# A nanobody against a Synechocystis DUF3143 protein

The surface covered by the binder was a β-strand, the loop leading into it and part of a nearby helix on the DUF3143 domain-containing protein from Synechocystis. A strand edge offers backbone hydrogen bonds, while its side chains mix greasy and charged groups.

Target sequence: MSLPAPETPLYNHPLPQLERWLMTLGCQQNRGDRHCWFLKQGDWDAELSLDTEELVVCYFPHQQQRKVVRSFKYSLSRQDVEAAVLEGP

Starting nanobody: QVQLQESGGGLVQAGESLRLSCAASGGTSSIKGMGWFRQAPGKEREFVASIDVRLGSTYAMDFVKGRFTISRDNSKNTLYLQMNSLKPEDTAVYYCAARNRPGGPLKASEYDYWGQGTQVTVSS

All structures and binding outcomes here were predicted by computer, not measured. Numbering runs sequentially along each chain, without an antibody scheme. Every substitution was in the binder, and each mutant was compared with the template, the best design up to that point.

## CDR2 along the strand and helix

The first mutant changed L to K at position 55, where the CDR2 leucine had packed against the target's helix residue D80. The substitution is worth a look because it impaired predicted binding. No reliable pose emerged, so a positive charge near an aspartate was no guarantee of a useful pairing.

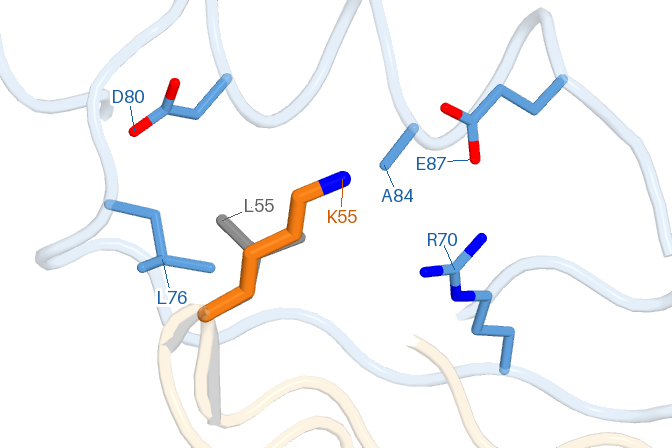
L to K at position 55, overlaid on the earlier pose near target R70, L76 and D80, with the old side chain gray, the new one orange and target residues blue. The close-ups each come from a single predicted structure, whose polar contacts are dashed; the text goes by what most predictions agree on, which may be fewer bonds.

Next came Y to E at position 59. This CDR2 tyrosine had packed on the target's strand residue R70 and hydrogen-bonded to it. The computed verdict was destabilizing for binding. The complex could not be placed with confidence; glutamate might attract arginine, but perhaps offered too little packing surface.

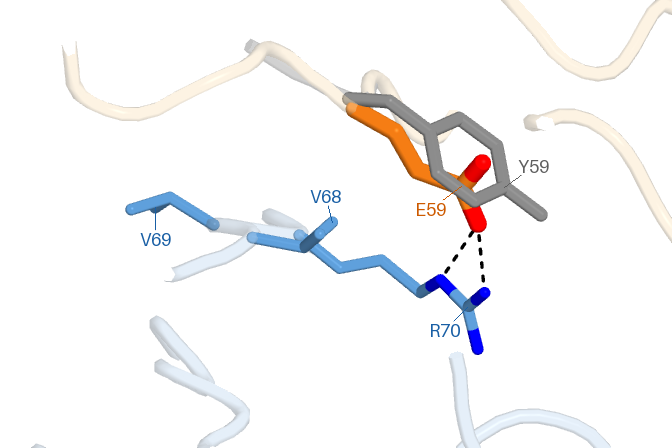
Y to E at position 59, with target V68, V69 and R70.

Another mutant took L to Q at position 55, again replacing the leucine on target D80. This pushed predicted binding downward. With no dependable pose for a neutral amide either, the loss of leucine's hydrocarbon became a likelier explanation than charge alone.

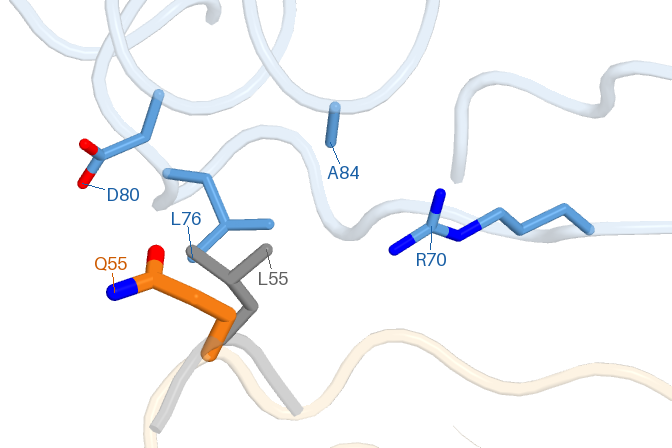
L to Q at position 55, overlaid on the earlier pose near target R70, L76 and D80.

L to R at position 55 was then paired with Y to N at position 59, replacing the residues on target D80 and R70. The model gave a loss in affinity. The binding arrangement was uncertain, and neither substitution could be blamed separately, though both reduced hydrophobic surface.

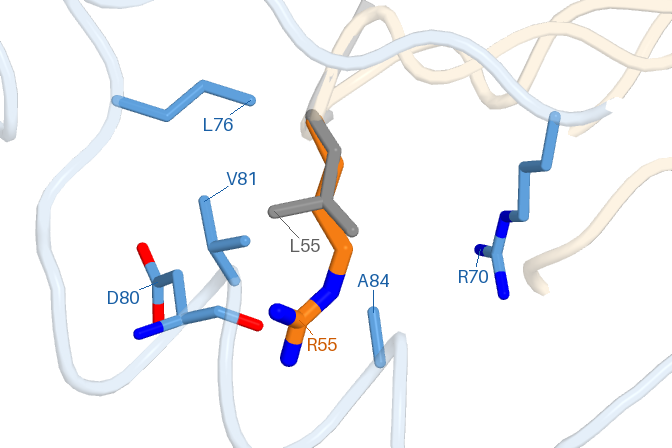
L to R at position 55, overlaid on the earlier pose near target L76, D80 and V81.

The following mutant combined R to K at position 54 with T to Q at position 58. In CDR2, R54 had formed a salt bridge with target D80, and T58 a backbone-to-backbone hydrogen bond with target S71. The pair merits attention because it weakened predicted binding. No trustworthy pose resulted. Lysine keeps the charge without arginine's broad hydrogen-bonding group, and glutamine lacks threonine's strand-favoring branch, so either could have mattered.

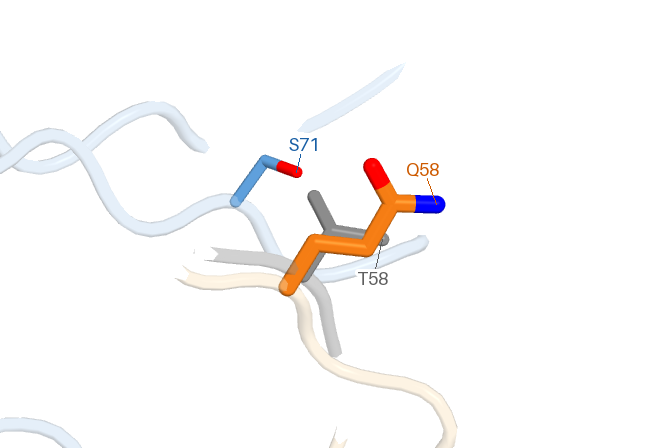
T to Q at position 58, with target S71.

## CDR2 and CDR3 around the strand

Y to V at position 59 came together with L to T at position 106. The tyrosine had engaged target R70, and the CDR3 leucine had rested on target V68. The predicted verdict was strongly stabilizing, and this mutant became the template.

Binder V59 still packed on R70, without the hydrogen bond, and T106 still packed on V68. Elsewhere, binder L55 reached target L76, the backbone of binder G103 hydrogen-bonded to target E87, and binder P105 settled on target P89. Smaller side chains may have let both loops seat more closely, although this comparison could not divide the credit.

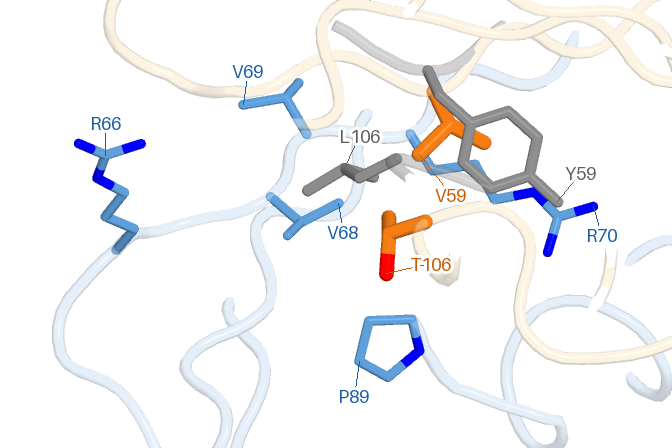
Y to V at position 59 and L to T at position 106, with target V68, R70 and P89.

L to N at position 55 was combined with V to I at position 59. The leucine had been packing on target L76 and D80, and the valine on target R70. Together they pushed predicted binding far downward. There was no convincing pose. Asparagine resembled the earlier polar replacements at 55, but its effect was not isolated.

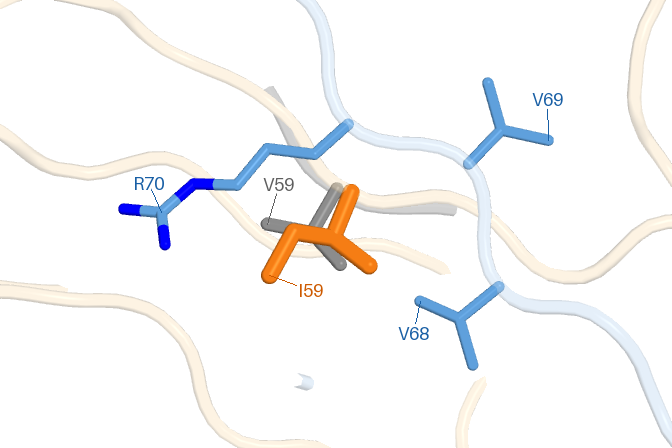
V to I at position 59, overlaid on the earlier pose near target V68, V69 and R70.

Then came T to E at position 58, whose threonine had paired with target S71 through the backbone. The model gave a gain in affinity, and the substitution was carried into the template. E58 kept that bond, while neighboring binder S57 gained one to the backbone of S71. The glutamate side chain had no evident partner, so any benefit may have come through local backbone geometry.

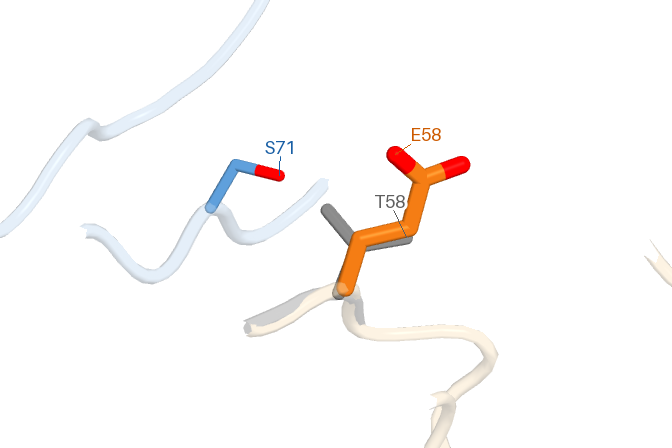
T to E at position 58, with target S71.

S to F at position 57 replaced a CDR2 serine that had hydrogen-bonded to target R70 and the S71 backbone and packed on target F72. It is instructive because it severely impaired predicted binding. No credible pose was found. The ring had no hydroxyl to offer and was probably too bulky for the space.

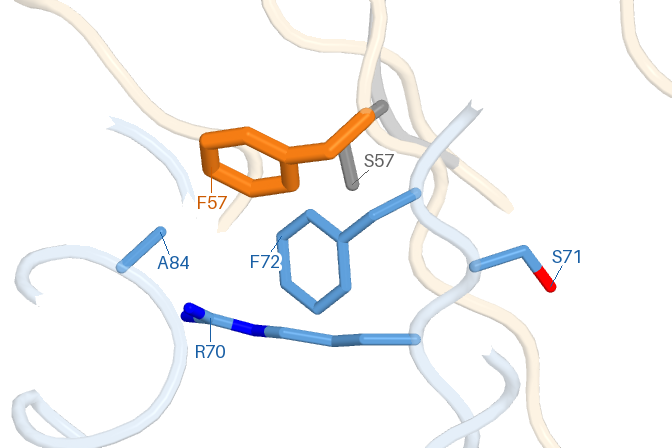
S to F at position 57, with target R70, S71 and F72.

E to D at position 58 shortened the residue whose backbone had paired with target S71. The computed verdict was strongly destabilizing. That bond survived, so the contacts did not explain the loss. Negative charge alone was evidently insufficient, and aspartate's poor fit to strand conformations was one possible cause.

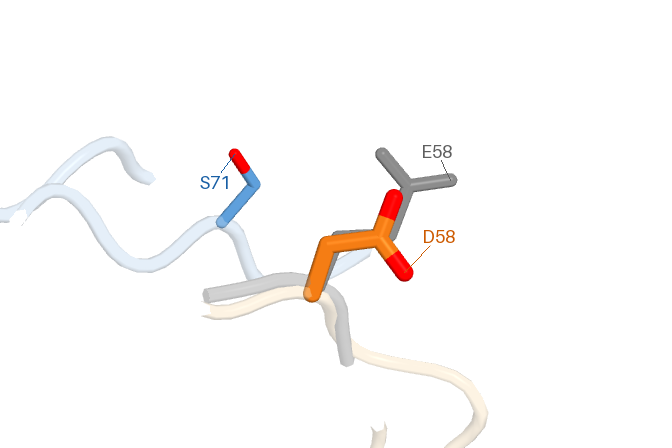
E to D at position 58, with target S71.

The next mutant joined V to D at position 59 with K to I at position 107. The valine had packed on target R70, while the CDR3 lysine had only grazed target P89. Predicted binding fell steeply. D59 packed on R70 and formed a salt bridge with it, but I107 made no lasting contact, and binder S57 lost its hydrogen bonds to R70 and S71. Whichever substitution was responsible, the new salt bridge did not make up for the disruption.

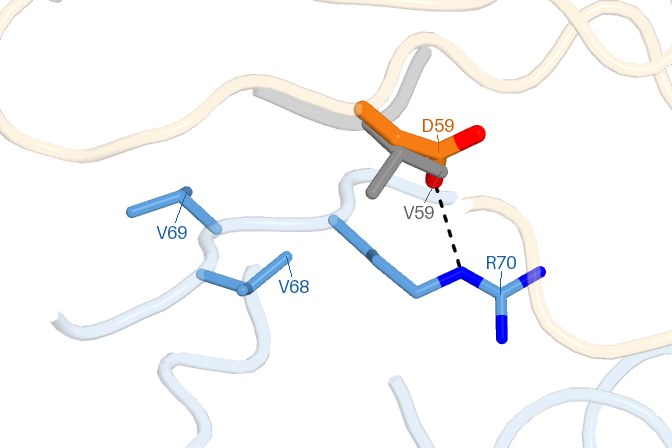
V to D at position 59, with target V68, V69 and R70.

T to L at position 106 restored the original residue where threonine had been packing on target V68 and P89. The model gave a large loss in affinity. Leucine touched only V68, binder G103 lost its bond to target E87, and binder S57 lost both hydrogen bonds. This isolated the value of T106 in this template and suggested that a larger side chain disturbed the seating of both loops.

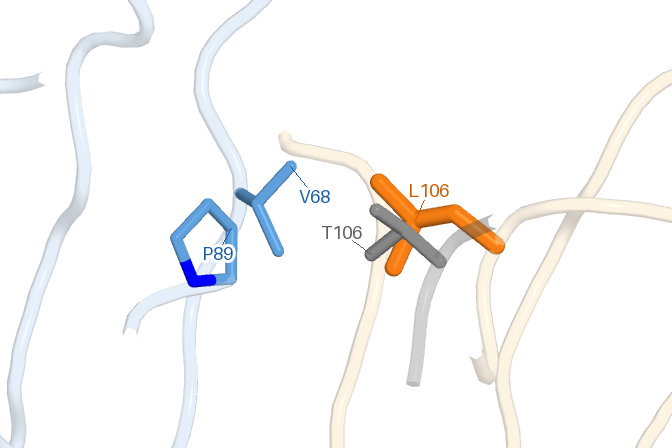
T to L at position 106, with target V68 and P89.

V to H at position 59 replaced the valine lying against target R70. It deserves a look because it greatly weakened predicted binding. The model found no secure placement. Like the original tyrosine, histidine brought a polar ring to a site that seemed to prefer compact hydrocarbon.

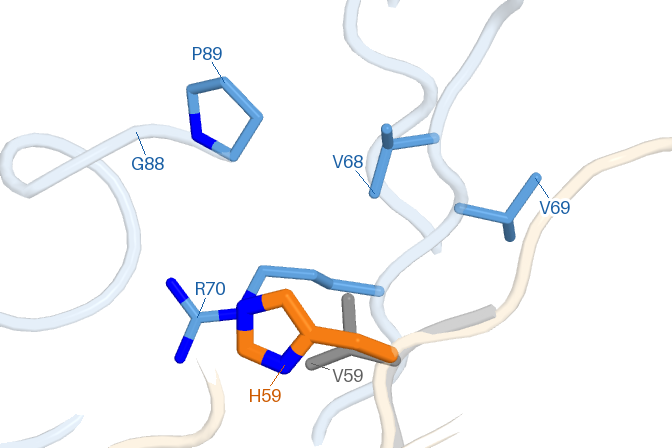
V to H at position 59, with target V68, V69 and R70.

S to G at position 57 removed the side chain that had engaged target R70, S71 and F72. The predicted verdict was strongly destabilizing. Glycine merely brushed S71. Binder D52 formed a salt bridge with R70 and binder L55 packed on F72, but binder R99 came close to the like-charged R70. Since both phenylalanine and glycine fared badly, the site probably needed serine's hydroxyl as well as its small size.

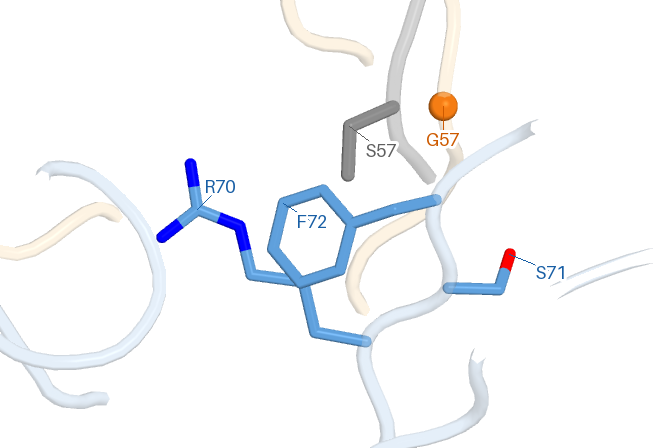
S to G at position 57, with target R70, S71 and F72.

## CDR3 at the target's C-terminal end

G to P at position 103 altered the CDR3 residue whose backbone had hydrogen-bonded to target E87. This drove predicted binding sharply downward. No reliable pose remained. Proline lacks a backbone NH and restricts the chain's angles, either of which could have spoiled the contact.

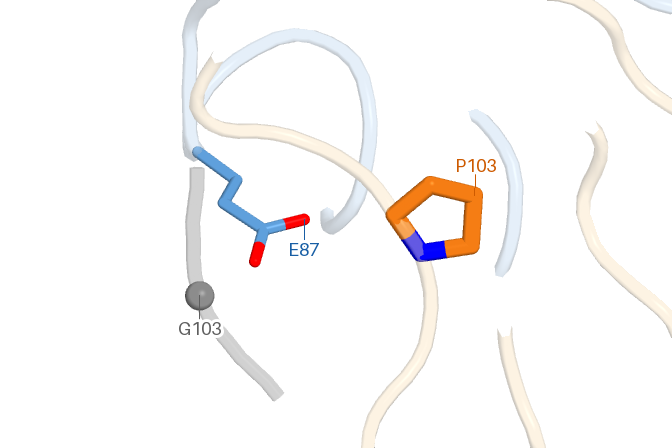
G to P at position 103, overlaid on the earlier pose near target E87.

G to N at position 103 was paired with P to G at position 105, changing the residue bonded to target E87 and the proline resting on target P89. The model gave a large loss in affinity. N103 packed on E87 without the backbone bond, and G105 had no persistent contact. Binder T106 also left target V68, and binder S57 lost both hydrogen bonds. Moving the flexible glycine and removing the rigid proline may have reshaped the loop, though their effects could not be separated.

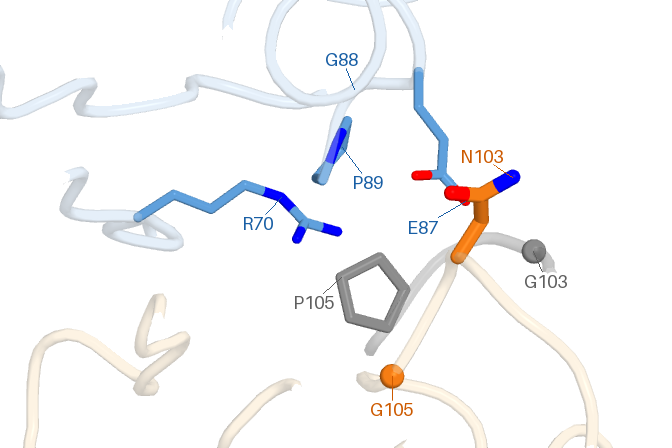
G to N at position 103 and P to G at position 105, with target E87, G88 and P89.

## CDR2 on the strand's side chains

V to I at position 59 was then made alone, at the valine that had packed on target R70. It is worth studying because it improved predicted binding, and it became part of the template. Isoleucine retained R70 and also reached target V68, probably because one extra carbon extended the packing while preserving the branch. This pointed to asparagine at 55 as the likely problem in the earlier double mutant.

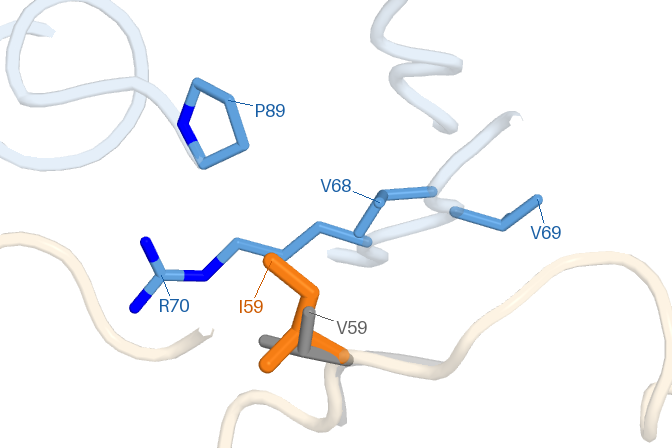
V to I at position 59, with target V68, R70 and P89.

S to F at position 57 was combined with E to T at position 58. The serine had contacted target R70, S71 and F72, and the glutamate's backbone had paired with S71. The computed verdict was strongly destabilizing. The pose was unresolved, consistent with earlier comparisons in which both F57 and T58 had been the less favored residue.

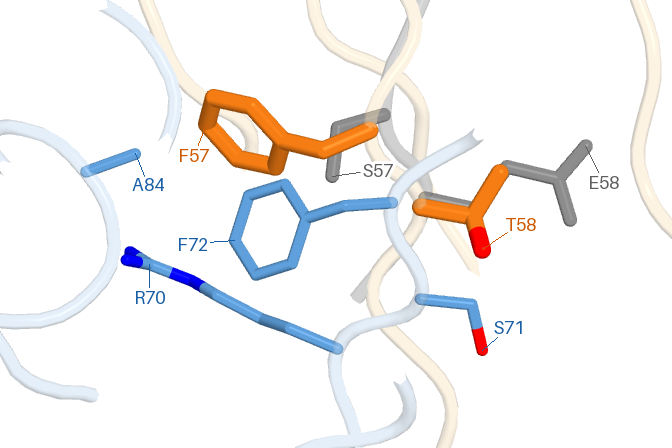
S to F at position 57 and E to T at position 58, with target R70, S71 and F72.

## The interface as a whole

The best design carried T to E at position 58, Y to I at position 59 and L to T at position 106. Its predicted binding was far better than that of the start, with moderate confidence in the modelled interface.

Final nanobody: QVQLQESGGGLVQAGESLRLSCAASGGTSSIKGMGWFRQAPGKEREFVASIDVRLGSEIAMDFVKGRFTISRDNSKNTLYLQMNSLKPEDTAVYYCAARNRPGGPTKASEYDYWGQGTQVTVSS

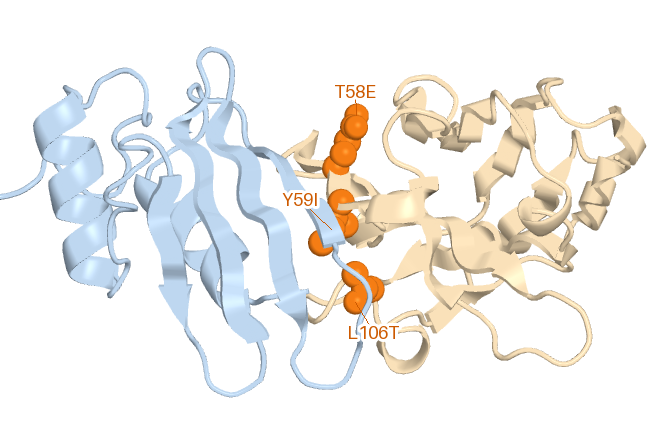
The final complex, with the target pale blue, the binder pale orange and side chains that differ from the start as orange spheres.

The predictions favored a binder that paired with the target's strand, through backbone bonds from binder E58, A60 and D62 to target S71, V69 and K67. Binder framework residues M61 and K65 added packing, and binder E46 and R54 formed salt bridges with target R66 and D80. Of these two bridges, only R54 was altered, and never alone.

In CDR2, the favored side chains were a hydrophobic leucine at 55 against target L76 and D80, a small hydrogen-bonding serine at 57 beside target R70, glutamate at 58, and a branched hydrocarbon at 59, preferably isoleucine, across target V68 and R70. In CDR3, they were glycine at 103 for the backbone bond to target E87, proline at 105 on target P89, and a compact threonine at 106 touching target V68 and P89.

The predictions argued against polar residues at 55, bulk or a missing side chain at 57, aspartate at 58, acids or rings at 59, proline at 103 and leucine at 106. Above all, they favored close fit and intact hydrogen bonds over simply placing an opposite charge beside target R70 or D80.